Our starting design is a nanobody modelled against a MerR family DNA-binding transcriptional regulator, where it sits across several helices and their neighboring loops.

The target: MRIGELATRTGASVRSIRYYESQGLLEANRTSSGQRVFDARAVERVALIRRLLDAGLGSRAILDVLPCLTDPTLRTPYLARRLGEERARILAEADQLTRTAAALERVIVDLAAVPEKIPSDRQGIEP

The starting nanobody: EVQLVESGGGVVQPGGSLRLSCVASRIRNGLRAEAWYRQTPGNQRDWLATIFSRGPTGYADSVKGRFTVSRDNAKNTVYLQMNSLRPEDTALYYCRDALFNYWGQGTLVTVSS

Folding the sequences together gives this model.
Amino acid sequence: MRIGELATRTGASVRSIRYYESQGLLEANRTSSGQRVFDARAVERVALIRRLLDAGLGSRAILDVLPCLTDPTLRTPYLARRLGEERARILAEADQLTRTAAALERVIVDLAAVPEKIPSDRQGIEP
Amino acid sequence: EVQLVESGGGVVQPGGSLRLSCVASRIRNGLRAEAWYRQTPGNQRDWLATIFSRGPTGYADSVKGRFTVSRDNAKNTVYLQMNSLRPEDTALYYCRDALFNYWGQGTLVTVSS
């Protein structure tokens, strides 16, 4: 199928599909006129690439993860360590965001303590 | 399309060493996980070793410590260094591009006295 049909069938943009090919994640054959042609397996491959990108994996990690998802014999301690490192990095970022949100909450609480009172008062001046 | 060609097979005595090569043509845009397998007649191909895109490796227990997989990126070549060879290592050896599931044609290794 041509790149436009692949885009339609997967919901990916043509630009994204070109990007996946440029990163080595997707492969196209060429016609005699030089146009890209993808086989039927490309639909599933694009969907899987998008899922892994949505999970926060970069293209270099995806290059190693893809083979292991389809062939369990390729699964090694390396993949588990690599994915664990990425998860740890993401959790550290989440923790930092949680701390930032807590700091803002303190500011909000301080501002909600409205000094509405007239201290006081009644002293003597009338208008 | 990626084409893989293995070479370096031959006849060697037990205890000897041999280095297999897998040359990949038409590789584009980076490194891929490459794997070595072997097959004896009437059996399924057995996984031996993988080298991942960034260089880390994994090995089957049967060859760990004896076989080493490596890569020369400038030549698009993956190697399998086989040491302390035994008669049971006699097999047809294949390389595989695991990302797109391409296989080479195989190179024969015979270990006999």

All structures and binding effects here are computed, and none is measured. Numbering runs sequentially along each chain, without an antibody scheme.

The nanobody's CDR2 loop rests on the target's Asp64 and Tyr78. CDR3 covers the target's Leu66, Pro67 and Leu25 through Glu27, while CDR1 reaches the target backbone at Glu21 and Ser22. Every edit is made on the nanobody.

Take Phe52, which lies against the target's Asp64, Cys68, Thr76 and Tyr78. Does Phe52 to Asp help or hurt? It hurts predicted binding badly, and no reliable pose emerges. Asp probably fails by giving up a broad ring while bringing negative charge near the target's Asp64.

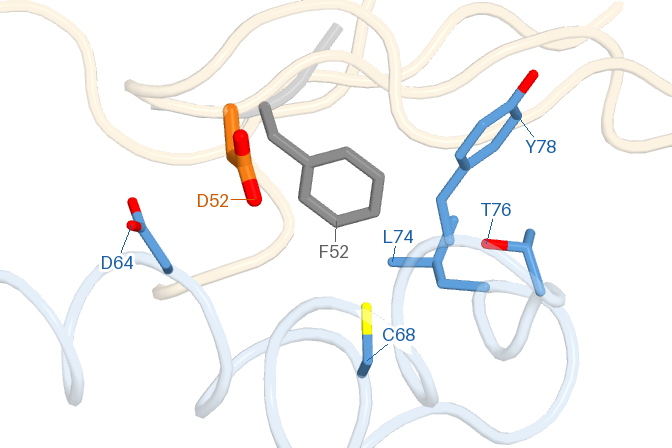
Phe52 to Asp, with the old side chain gray, the new one orange, and target residues including Asp64, Thr76 and Tyr78 blue. Here and below, any dashes link polar atoms that lie close in one sampled model; the description keeps to bonds found in a majority of the models.

Suppose the starting design acquires Arg28 to Tyr, Asn29 to His, Phe52 to Tyr and Leu99 to Ser. Arg28 lies near the target's Arg30, Asn29 bonds to target backbone, and Leu99 touches the target's Leu66 and Pro67. Which way would binding move? Sharply downward, the prediction says. With no dependable pose, we cannot single out a cause.

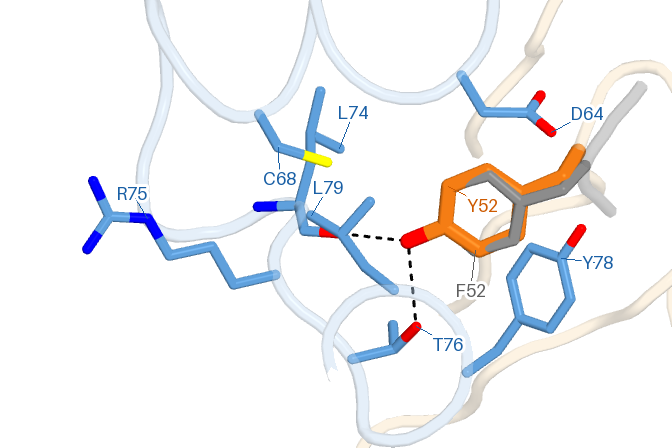
Phe52 to Tyr, near the target's Asp64, Thr76 and Tyr78.

Now try Arg32 to Ser, Ala33 to Pro, Phe52 to Tyr and Pro56 to Asp. Arg32 and Ala33 only graze the target, while Phe52 and Pro56 both meet its Tyr78. Does binding go down? No, it is predicted to go up, and we carry all four edits forward.

Tyr52 hydrogen-bonds to the target's Thr76 and Leu74 backbone. Pro33 settles against the target's Leu63 and Asp64, Asp56 stays on its Tyr78, and Ser32 makes no lasting contact. The new bonds and packing plausibly help, though this mutant cannot divide the credit.

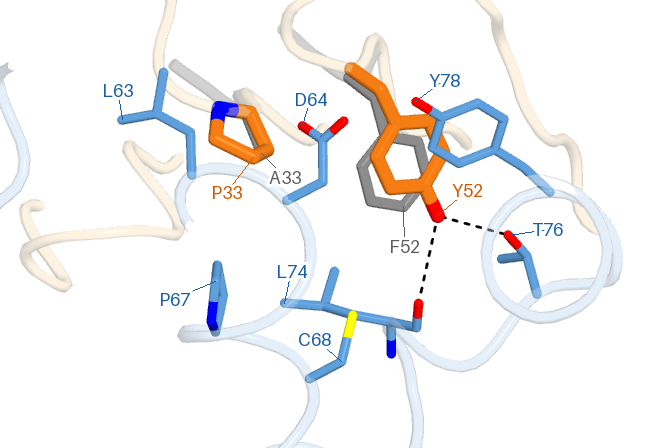
Phe52 to Tyr and Ala33 to Pro, with the target's Leu63, Asp64, Thr76 and Tyr78.

Consider Arg26 to Lys, Arg54 to Lys, Leu99 to Arg and Phe100 to His. The original arginines form salt bridges with the target's Glu27 and Glu85 respectively, Leu99 covers its Leu66 and Pro67, and Phe100 its Leu25 through Glu27 and Arg45. Do these edits raise, lower or preserve binding? They lower predicted binding greatly, leaving no trustworthy pose. One suspect is the charge of Arg99, in a greasy site beside the target's Arg45.

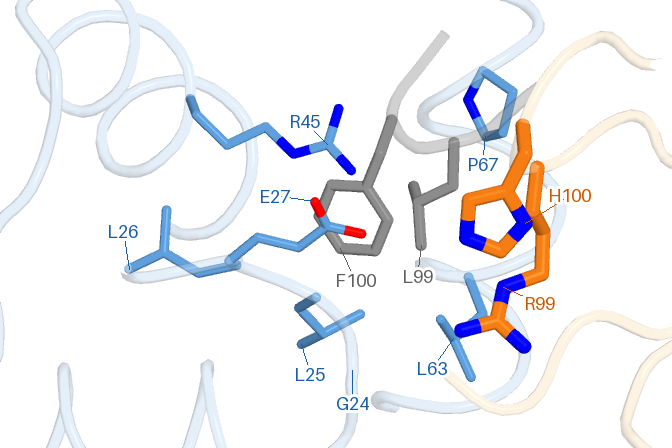
Leu99 to Arg and Phe100 to His, with the target's Leu25, Glu27, Arg45 and Pro67.

Another mutant combines Leu31 to Ile, Pro33 to Leu, Tyr52 to Phe and Leu99 to Phe. On the target, Leu31 brushes Leu63, Pro33 meets Leu63 and Asp64, Tyr52 bonds to Thr76, and Leu99 covers Leu66 and Pro67. Should it bind worse than the best design so far? Yes, it is predicted to.

Phe52 cannot make tyrosine's hydrogen bonds, and Leu33 loses the target's Leu63, which may explain the decline. Phe99 adds contacts with the target's Leu25, Arg45 and Leu63, but touching more does not rescue this combination.

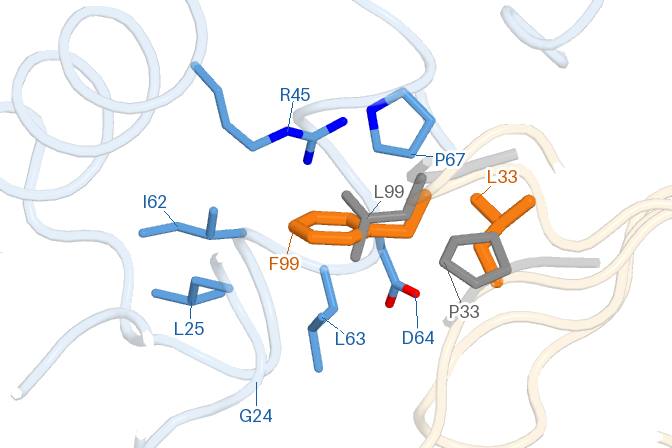
Leu99 to Phe and Pro33 to Leu, with the target's Leu25, Arg45, Leu63 and Asp64.

Is there any penalty from Arg26 to Gly, Asn29 to Thr, Arg54 to Lys and Leu99 to Phe? These replace the salt-bridging arginines, the asparagine bonded to the target's Ser22 backbone, and the leucine on its Pro67. Yes, there is a predicted penalty. Phe99 again spreads widely, but the links to the target's Glu27, Ser22 and Glu85 vanish, and those losses may outweigh the extra packing.

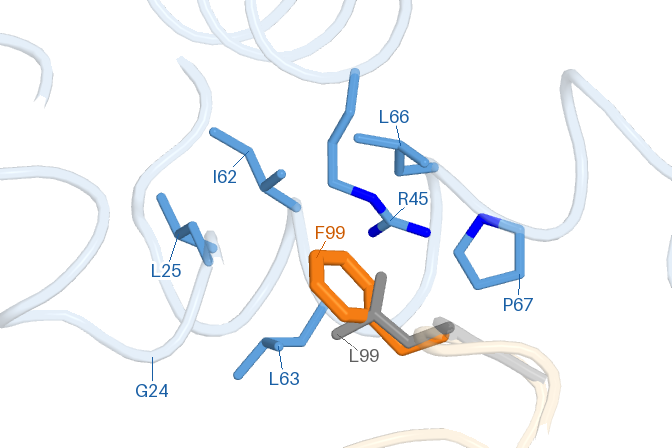
Leu99 to Phe, among the target's Leu25, Arg45, Leu63, Leu66 and Pro67.

Do Tyr52 to Asp, Arg54 to Glu, Asp56 to Trp and Leu99 to Tyr together help or hurt? Tyr52 and Asp56 currently share the target's Tyr78, Arg54 pairs with its Glu85, and Leu99 rests on its Pro67. They hurt severely in the prediction, and the pose becomes uncertain. Asp52 is a likely contributor, since it was already costly alone.

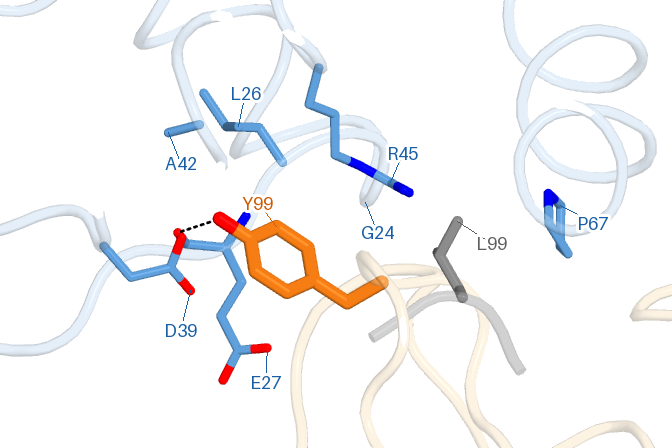
Leu99 to Tyr, with the target's Leu26, Glu27, Arg45 and Pro67.

Imagine Leu31 to Phe, Tyr52 to Phe, Ser53 to Trp and Arg54 to Lys. Leu31 hardly reaches the target, but Tyr52 bonds to its Thr76, Ser53 to its Asp64, and Arg54 to its Glu85. Where would binding go? Far downward, by computation, with no convincing pose. Tryptophan may be too bulky for serine's place, and the hydroxyls at both 52 and 53 are gone.

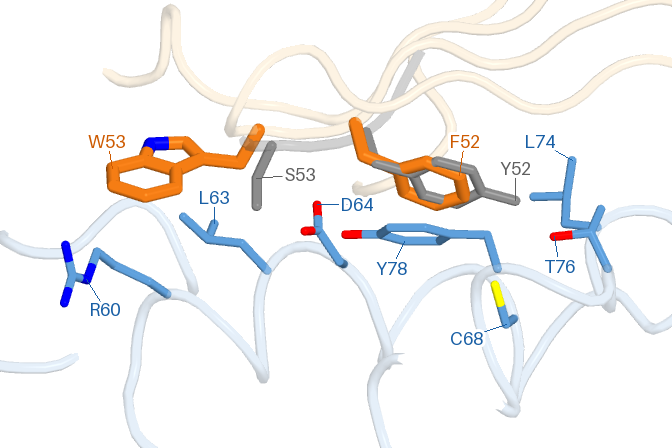
Tyr52 to Phe and Ser53 to Trp, with the target's Arg60, Asp64, Thr76 and Tyr78.

If we introduce Tyr52 to Ser, Asp56 to Glu, Arg96 to Val and Phe100 to Tyr, does binding drop? Tyr52 and Asp56 touch the target's Tyr78, Arg96 forms a salt bridge with its Asp71, and Phe100 lies along its Leu25 loop. Yes, predicted binding drops steeply. No pose is clear, but losing the ring at 52 and the charge at 96 could account for it.

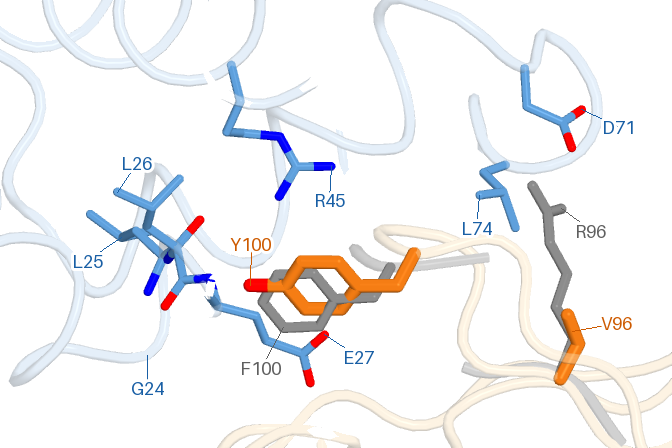
Phe100 to Tyr and Arg96 to Val, laid onto the earlier pose beside the target's Leu25, Glu27 and Asp71.

Next come Asn29 to Tyr, Arg54 to His, Leu99 to Glu and Phe100 to Tyr, at positions whose target partners include Ser22, Glu85, Pro67 and Leu25 respectively. Is binding raised, lowered or preserved? It is predicted to be much lower, and the nanobody cannot be placed reliably. Burying glutamate's charge against nonpolar side chains is probably part of the cost.

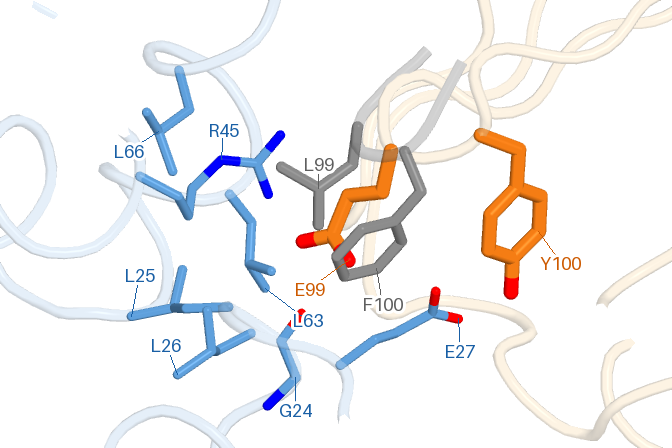
Leu99 to Glu and Phe100 to Tyr, laid onto the earlier pose beside the target's Leu25, Arg45 and Leu66.

Should a mutant with Arg28 to Thr, Gly58 to Val, Leu99 to Ile and Phe100 to Asn bind worse? Arg28 and Gly58 have no stable partners, whereas Leu99 covers the target's Leu66 and Pro67, and Phe100 its Leu25 loop. No, it is expected to bind about as well as the best design so far, which we keep.

Val58 reaches the target's Thr76 and Tyr78, and Ile99 adds its Leu63, but Asn100 retains only its Glu27. Gains and losses may cancel.

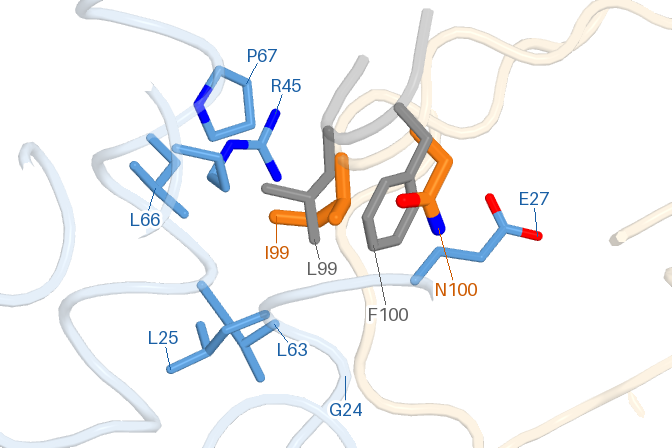
Leu99 to Ile and Phe100 to Asn, with the target's Glu27, Leu63, Leu66 and Pro67.

Ala98 touches the target's Pro67. Any penalty from Ala98 to Leu alone? None; predicted binding improves, and we keep the edit. Leu98 holds the target's Pro67 and extends to its Leu74, so the longer side chain probably covers nonpolar surface that alanine could not reach. Elsewhere, the nanobody's Asp56 gains a hydrogen bond to the target's Tyr78, while Tyr52 loses its bond to the target's Leu74 backbone.

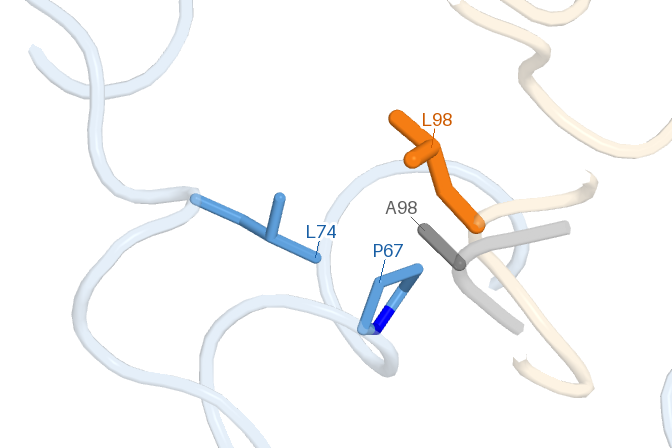
Ala98 to Leu, beside the target's Pro67 and Leu74.

From there, do Tyr52 to Ile, Arg54 to Gly, Leu98 to Ile and Leu99 to Asn help or hurt? Tyr52 bonds to the target's Thr76, Arg54 leans on its Arg82, and both leucines meet its Pro67. They hurt modelled binding heavily, and no credible pose remains. Removing tyrosine while making position 99 polar may weaken both loops at once.

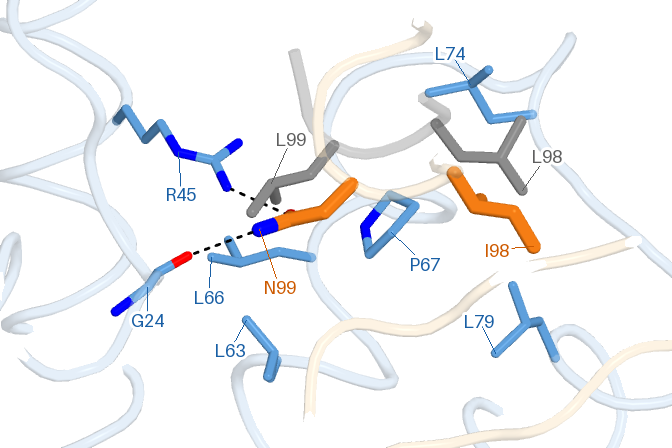
Leu99 to Asn and Leu98 to Ile, with the target's Leu66, Pro67 and Leu74.

Suppose the only edit is Tyr52 to Phe. The tyrosine lies against the target's Asp64 and Tyr78 and bonds to its Thr76. Which way does binding move? A long way down, in the prediction. Phe52 keeps both packing partners but loses the hydrogen bond. Because the side chains differ only by a hydroxyl, this is our cleanest evidence that the group matters, probably through that bond.

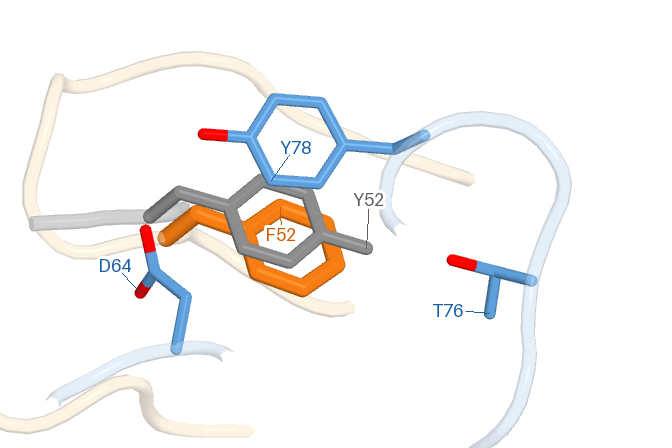
Tyr52 to Phe, with the target's Asp64, Thr76 and Tyr78.

If we make Leu31 to Tyr, Gly58 to Val, Leu99 to Ile and Asn101 to Ser, does binding fall? Leu31 skims the target's Arg60 and Leu63, Leu99 covers its Leu66 and Pro67, and the other two lack steady partners. No, predicted binding rises, and all four edits stay.

Tyr31 now lies against the target's Arg60, Val58 against its Tyr78, and Ile99 against its Leu63 and Pro67, while Ser101 finds no regular partner. The nanobody's Arg54 also regains its salt bridge to the target's Glu85. Val58 and Ile99 appeared in the earlier tie, so keeping Phe100 or adding Tyr31 may make the difference, though neither is tested alone.

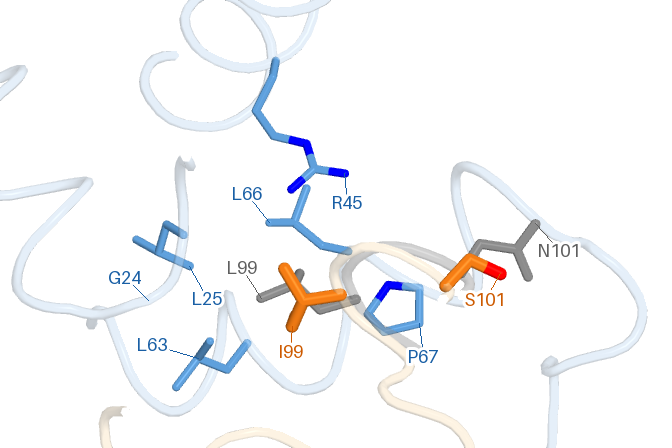
Leu99 to Ile and Asn101 to Ser, with the target's Arg45, Leu63 and Pro67.

Glu34 makes no sustained contact with the target. Does Glu34 to Arg raise, lower or preserve binding? It preserves predicted binding, and we leave it out. Arg34 has no steady partner either, which probably explains why reversing the charge matters so little.

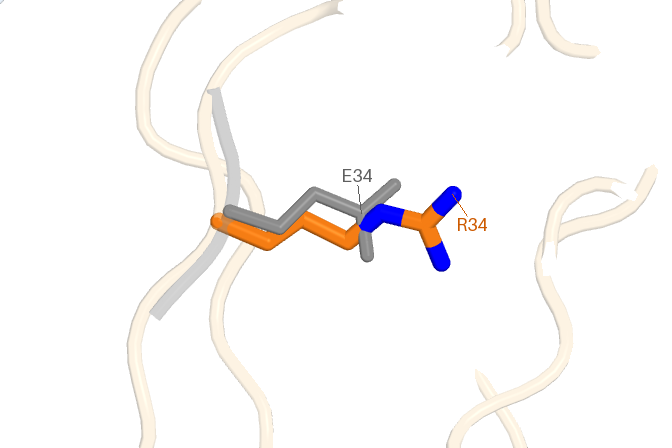
Glu34 to Arg, with no target residue close enough to draw.

The best design overall therefore carries Tyr31, Ser32, Pro33, Tyr52, Asp56, Val58, Leu98, Ile99 and Ser101. It is predicted to bind far better than the start, with moderate confidence in the modelled interface.

Its sequence: EVQLVESGGGVVQPGGSLRLSCVASRIRNGYSPEAWYRQTPGNQRDWLATIYSRGDTVYADSVKGRFTVSRDNAKNTVYLQMNSLRPEDTALYYCRDLIFSYWGQGTLVTVSS

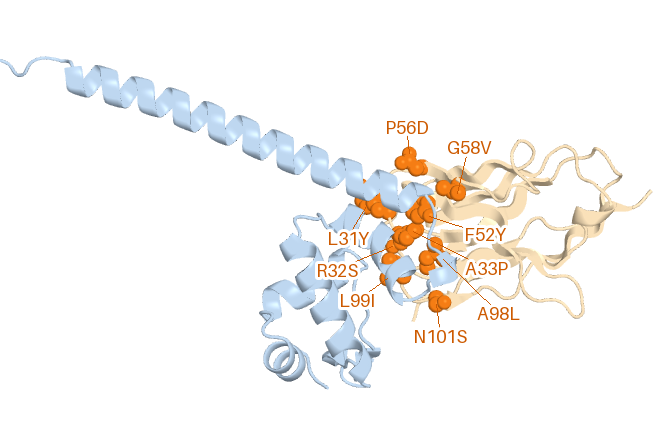
The final complex, with the target pale blue, the nanobody pale orange, and side chains changed from the start as orange spheres.

So what does this target want? In CDR2, the predictions favor tyrosine at 52, its ring on the target's Asp64 and Tyr78 and its hydroxyl bonded to the target's Thr76. In CDR3, they favor aliphatic side chains around the target's Pro67: leucine at 98, and leucine or isoleucine at 99. Among these, only positions 52 and 98 are tested by single edits.

With less certainty, they favor Tyr31 on the target's Arg60, Pro33 on its Leu63, Asp56 and Val58 on its Tyr78, and Phe100 along its Leu25 loop. They also favor keeping the nanobody's Ser53, Arg54 and Arg96 paired with the target's Asp64, Glu85 and Asp71. They argue against an acid or a missing hydroxyl at 52 and, from combined edits only, against bulk at 53 and charged, polar or aromatic side chains at 99.